A nanobody against a MarR family transcriptional regulator from Actinomycetes

The target was this MarR family regulator sequence: MRIARLVRADSSAEIAPHLYSVLTQLEHQPRTATQLADRDRVSGPAMTRTINALQRLDYVSRSADPDDGRHVIVSLTPEGAKTLRRVKRNRDAWMASRLEKLSDQELTVLAEAARILHKIQEE

The starting nanobody, numbered sequentially like the target, was: QVQLVESGGGLVQAGGSLRLSCAASGRTSGILQMGWFRQAPGKERDIVAAINWETGRTYYADSVKGRFTISRDNAKNTVYLQMNSLKPEDTAVYYCNAIVDDEDTGDEYVSWGQGTQVTVSS

A model of the two together, with the target as the first chain:
């Protein structure tokens, strides 16, 4: 989709999409490397490389899972959380500026499309 | 696996120093991070310090910043904890751990040492 590609190009200039995906998964809770890999549909080794890159950037940390000390849990660092909020804010500002240029009719169509998409995704 | 053996614990007077060592053996090529935790009687096991194996970046709990120093010797697969200006509240069993990438399965896991007692008397 051309709009989605434009949004990603403008709002994610500092963070590659696969790094951003992991940060968003960690926004509200820590997760194991296996949970991250499963959700992103990548292999364990691929996720380990992604987590290593994020750790080098100081965006995530690894620790022993307090509930099962044999498992590794991954969490956002303060810098990772700060970066995630900034990237999301930039994306939202870009989208808002684009939406301001739409006609009332175009906004109505877009709102109806969003409603229909939400209905399809109903969980 | 990775096996971890701690050494260097003991009894020391307040204000004194100790140096803990933790040697890793076995399949050590997958080590991503090593660290020290401690557990005082009746308390949970808490992080003390950690060091990223690739970059050397360190983390310290606030209670030990400026007094403790974690370091590594990658050639010996050994992590150290230099503990200075020791206080009675530092009394605990100190555990070494390693976060390891299991190259055969692609999973990550934590390995723990058996612990070494540090006792700080007044």
């Amino acid at each position: 989709m051309r709009i989605a590609r434009l949004v990603r190009a403008d709002s994610s200039a500092e963070i590659a999409p696969h790094l951003y995906s992991v940060l968003t998964q960690l926004e509200h809770q820590p997760r194991t490397a296996t949970q991250l890999a499963d959700r992103d549909r990548v292999s364990g080794p691929a996720m380990t490389r992604t987590i290593n890159a994020l750790q080098r950037l100081d965006y995530v940390s690894r620790s022993a899972d307090p509930d099962d000390g044999r498992h590794v849990i991954v969490s956002l660092t303060p810098e990772g959380a700060k970066t995630l909020r900034r990237v999301k804010r930039n994306r939202d500002a870009w989208m808002a500026s684009r939406l301001e240029k739409l006609s009332d009719q175009e906004l109505t169509v877009l709102a109806e499309a969003a409603r229909i998409l939400h209905k399809i995704q109903e969980e | 696996q990775v096996q971890l053996v701690e050494s260097g614990g003991g009894l020391v007077q307040a204000g004194g120093s100790l140096r803990l060592s933790c040697a890793a053996s076995g399949r050590t090529s997958g080590i991503l991070q090593m660290g020290w935790f401690r557990q005082a009687p009746g308390k949970e096991r808490d992080i003390v310090a950690a060091i990223n194996w690739e970059t050397g970046r360190t983390y310290y709990a606030d209670s030990v910043k400026g007094r403790f120093t974690i370091s590594r010797d990658n050639a010996k697969n050994t992590v150290y904890l230099q503990m200075n200006s020791l206080k009675p509240e530092d009394t605990a069993v100190y555990y070494c751990n390693a976060i390891v990438d299991d190259e055969d399965t692609g999973d990550e896991y934590v390995s723990w040492g058996q612990g070494t007692q540090v006792t700080v008397s007044s």

All structures and binding effects here were computed rather than measured, and may be mistaken.

The first trial combined L32I, Q33K and T55I, which together were predicted to strongly disfavor complex formation. In the starting design, CDR1 residue L32 lay against target R62, while Q33 hydrogen-bonded to target Q55 and the R62 backbone. T55, in CDR2, rested on target R56. The variant could not be placed reliably. Lysine cannot accept a hydrogen bond as glutamine can, and would bring positive charge near R62, but any of the three mutations could have been responsible.

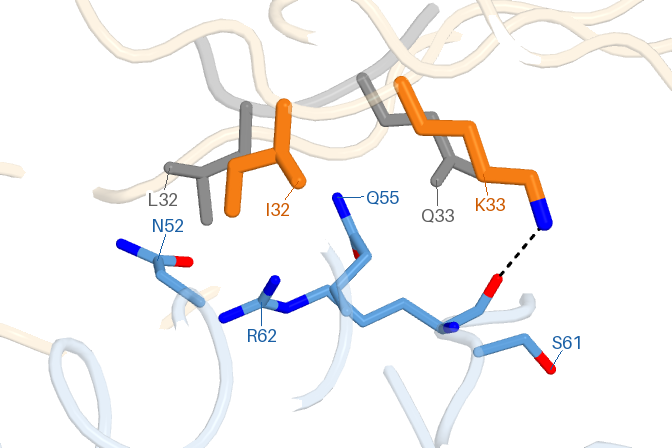
Q33K and L32I near target Q55 and R62, with old side chains in gray, new ones in orange and target residues in blue. Throughout, dashed lines are the polar contacts of just the one model drawn; a bond that most other predictions lack is treated as absent in the text.

With I99L, the binder's modelled hold on the target loosened greatly. I99, in CDR3, had packed against the target's strand residues R62, S63 and V72, and the leucine variant had no dependable pose. The two side chains are equally large and differ in branching, so the old contacts offered little explanation for such a drop.

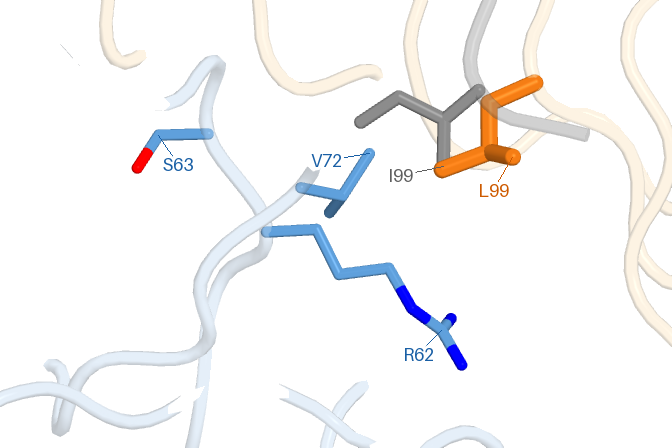
I99L with target R62, S63 and V72.

Set against the parent, still the starting design, D101R had the advantage in predicted binding. D101 in CDR3 had only grazed T48 on a target helix, whereas the longer arginine packed against it. The added contact may have helped, as may the removal of the aspartate. This variant became the parent.

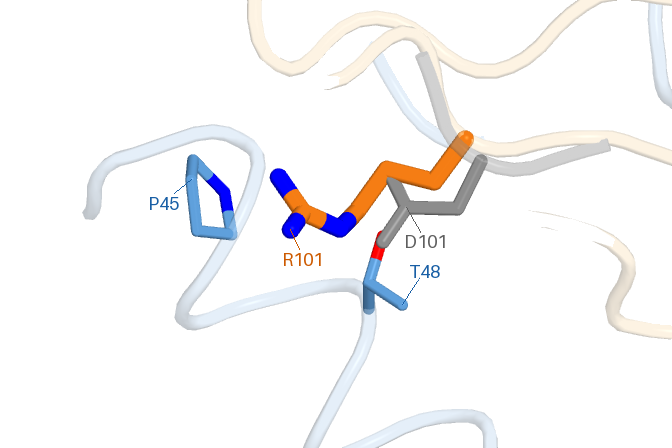
D101R with target P45 and T48.

Predicted binding after V110Y was sharply reduced. V110 in CDR3 had sat among target A64, R70 and V72, its backbone hydrogen-bonded to that of R70. With tyrosine, no convincing complex emerged. Backbone pairing holds two chains close, and I suspect it left too little room for an aromatic ring.

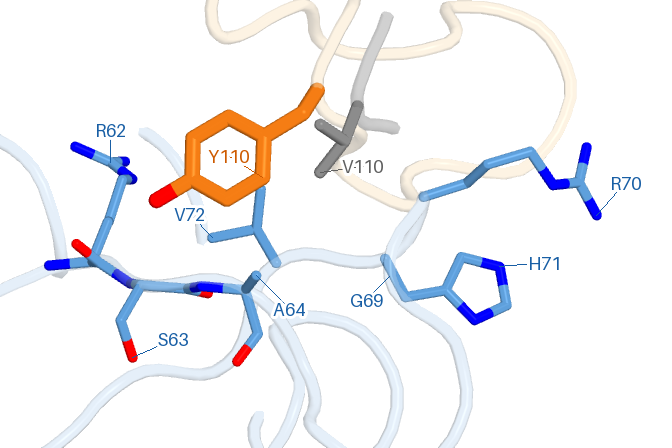
V110Y with target A64, R70, V72 and their neighbors.

Given L32F and Y109R, the model expected much weaker binding. In this parent, binder L32 packed against target T48, and Y109 in CDR3 made only glancing contact with target R70 and V72. The variant's position was uncertain. Phenylalanine may have been too bulky, or the new arginine repelled by R70, but the trial did not separate these possibilities.

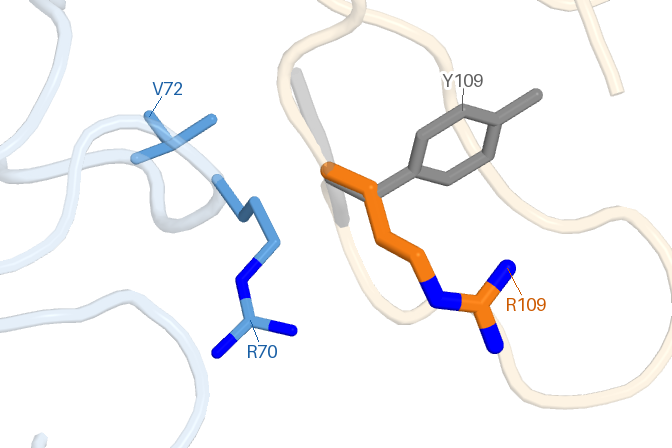
Y109R with target R70 and V72.

Relative to the parent, R57I with E108Y seemed, in the model, to work heavily against complex formation. R57 in CDR2 had hydrogen-bonded to the backbone of target Q55 and R56 and leaned on D58. E108 in CDR3 had formed a salt bridge with target R62 and a hydrogen bond with T48, while packing against A33 and V72. No trustworthy pose remained. Isoleucine has no side-chain donors and tyrosine lacks the negative charge, so two polar anchors were probably lost at once.

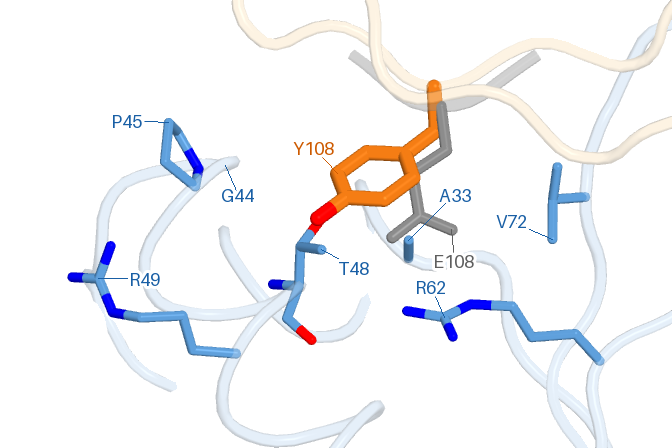
E108Y, laid onto the parent's pose, with target residues including A33, T48, R62 and V72.

With G106S and E108M, the computed grip on the target slackened markedly. G106 in CDR3 had only brushed target G44 and P45. Methionine could in principle mimic the packing of E108, but not its salt bridge to target R62. Serine may also have restricted a loop conformation open to glycine. The model could not settle on a binding mode, and the cause stayed unresolved.

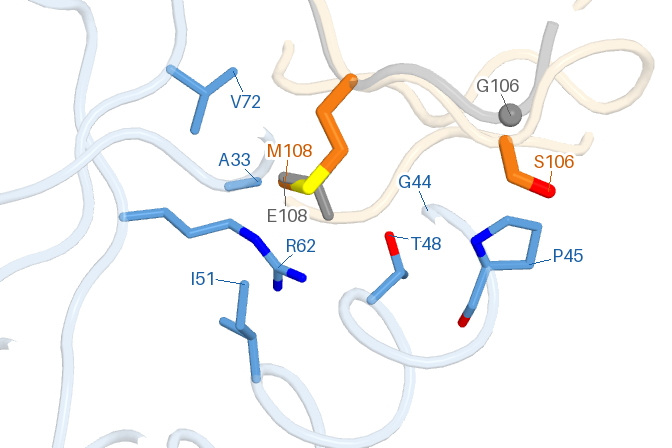
E108M and G106S, laid onto the parent's pose, with target residues including G44, P45, T48 and R62.

Between the parent and a variant with E54K, T55S and R101W, predicted binding favored the parent by a wide margin. E54 in CDR2 had made a salt bridge with target R56, T55 had packed on that same arginine, and R101 on target T48. The variant gave no reliable complex. Reversing the charge opposite R56 was the obvious suspect, although serine also removed a methyl group and tryptophan added a large ring.

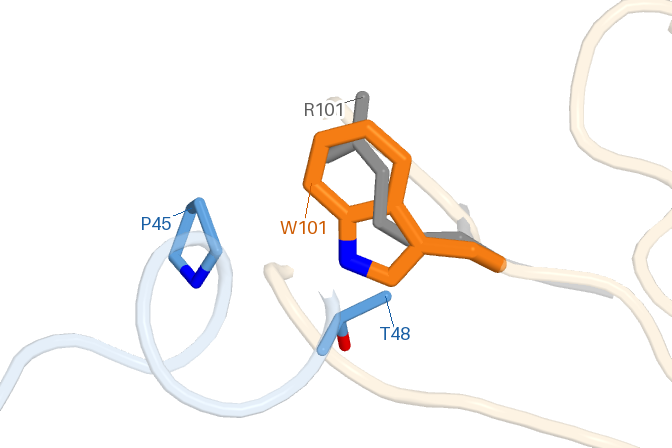
R101W with target P45 and T48.

After I99V and Y109V, computed binding fell steeply. Valine shortened the binder side chain that had covered target R62, S63 and V72, and it replaced a ring that had skimmed R70 and V72. The variant could not be docked with confidence. Thinner packing over the target's strands is a plausible reading, though Y109 might also have supported CDR3 itself.

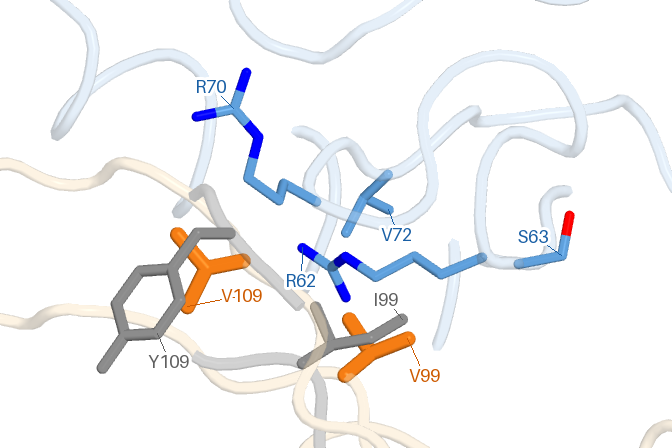
I99V and Y109V with target R62, S63, R70 and V72.

Given L32E, G106D and E108D, the model anticipated greatly diminished binding, and it found no credible pose. The first mutation put a charge where leucine had packed against target T48, and the second put one beside G44 and P45. Aspartate at binder position 108 kept the charge but was a methylene shorter, perhaps too short to reach target R62. Extra acidic residues were evidently not enough, even near an arginine-rich surface.

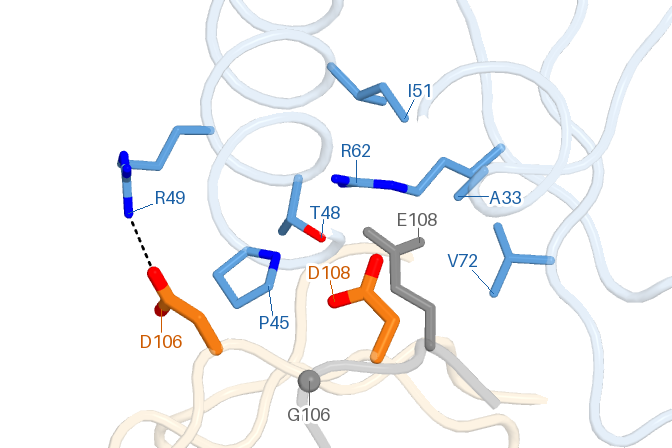
E108D and G106D with target residues including P45, T48, R49 and R62.

Compared with the parent, T55I with E108N was predicted to make complex formation far less favorable. Isoleucine replaced the threonine lying against target R56, and asparagine offered neither the charge nor the reach of the glutamate paired with R62. The variant's placement was unreliable. Both binder positions had featured in earlier setbacks, but neither had been mutated alone.

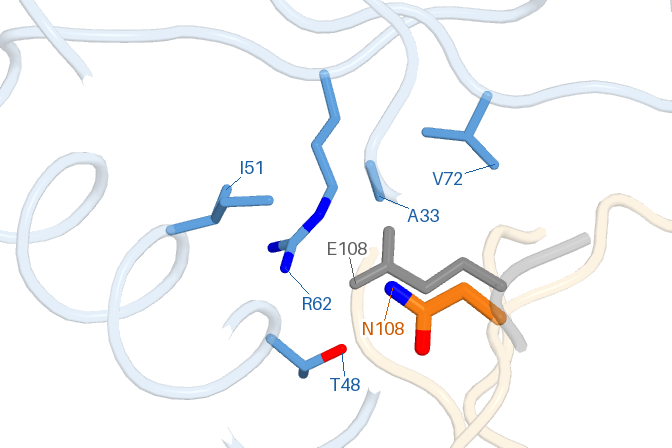
E108N, laid onto the parent's pose, with target A33, T48, I51, R62 and V72.

With E54D and R101V, the predicted hold on the target tightened. D54 kept the salt bridge to target R56, while V101 made only slight contact with T48. Elsewhere, binder V110 gained contact with target G69 and lost V72, E108 lost its hydrogen bond to T48, and framework residue W112 came off A64. These shifts did not readily explain the gain, but they suggested that close packing between position 101 and T48 was dispensable. Both mutations were carried forward in the new parent.

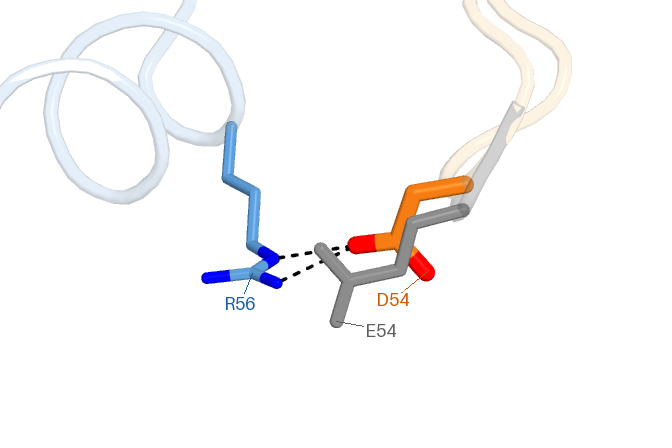
E54D with target R56.

For V110L against this parent, predicted binding came down heavily on the parent's side. Leucine kept the backbone hydrogen bond to target R70 and the contact with A64, but it traded packing on G69 and R70 for V72. Binder Q33 lost its hydrogen bond to target Q55, I99 lost contact with S63, and W112 lost its hydrogen bond to the G69 backbone. The larger side chain apparently nudged the binder out of position, consistent with the tyrosine result.

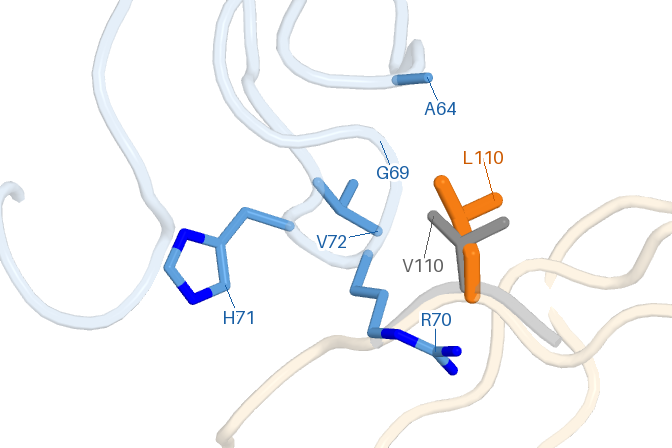
V110L with target A64, G69, R70, H71 and V72.

Modelled binding after T105G and E108L was much reduced, with no well-defined complex. T105 in CDR3 had lain at the fringe of target G44 and P45, and E108 had packed against A33, R62 and V72 while bridging to R62. Leucine could supply hydrophobic contact but no countercharge, and glycine may have loosened the loop. Every replacement of E108 had now accompanied a large predicted loss, always alongside another mutation.

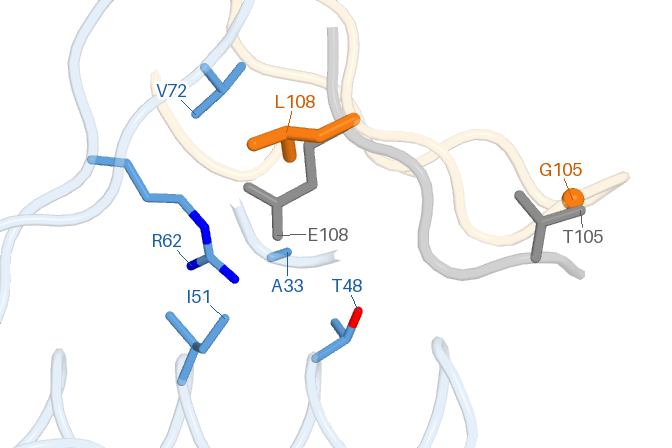
E108L and T105G, laid onto the parent's pose, with target A33, T48, I51, R62 and V72.

Given N52V, I99L and D107E, the model expected improved binding, and all three were kept. In CDR2, V52 packed against target Q55, where asparagine had made a hydrogen bond. In CDR3, L99 covered R62, S63 and V72 just as isoleucine had, E107 grazed target T34 as aspartate had, and V110 gained contact with H71. No single mutation could be credited. I99L alone had been very unfavorable in the starting design, so its effect seemed to depend on the surrounding sequence.

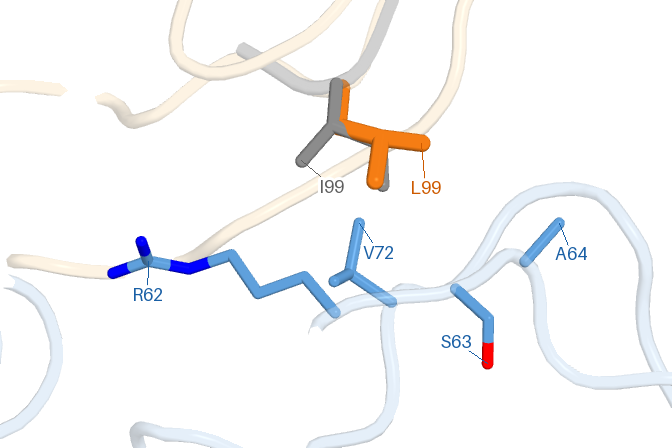
I99L with target R62, S63, A64 and V72.

That variant was the best overall, with a confidently modelled interface and far better predicted binding than the start. It differed from the starting design by N52V, E54D, I99L, D101V and D107E.

Its sequence was: QVQLVESGGGLVQAGGSLRLSCAASGRTSGILQMGWFRQAPGKERDIVAAIVWDTGRTYYADSVKGRFTISRDNAKNTVYLQMNSLKPEDTAVYYCNALVVDEDTGEEYVSWGQGTQVTVSS

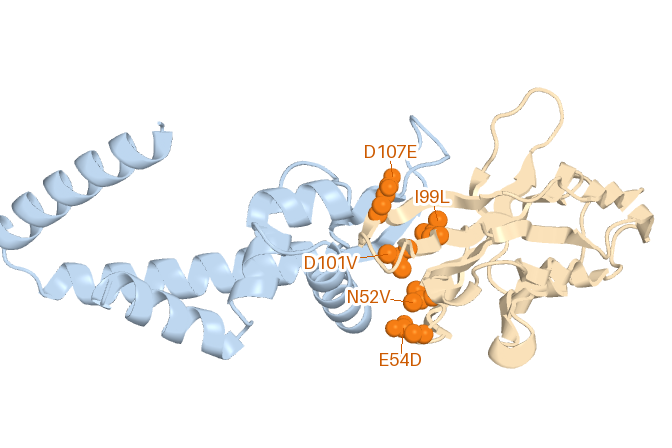
The final complex, with the target in pale blue, the binder in pale orange and the side chains changed from the start as orange spheres.

The predictions favor a binder that gives two of the target's arginines acidic partners: glutamate at binder position 108 for R62, and aspartate or glutamate at 54 for R56. Around the helix carrying target Q55 and R56, they favor keeping binder Q33 and R57 for hydrogen bonds and T55 for packing, while position 52 can take a small hydrophobic residue. The target's strands and adjoining loop appear to want closely fitted aliphatic side chains: L32 against R62, isoleucine or, in the right background, leucine at 99, and valine at 110. The hydrogen bonds from binder V110 and W112 to the backbone of target R70 and G69 also look worth preserving, whereas position 101 accepted both arginine and valine.

The clearest thing to avoid is a side chain larger than valine at 110. Neutralizing or shortening E108, placing a positive charge opposite target R56, and replacing L32, Q33, T55 or R57 also look unfavorable, though that evidence came only from combined mutations.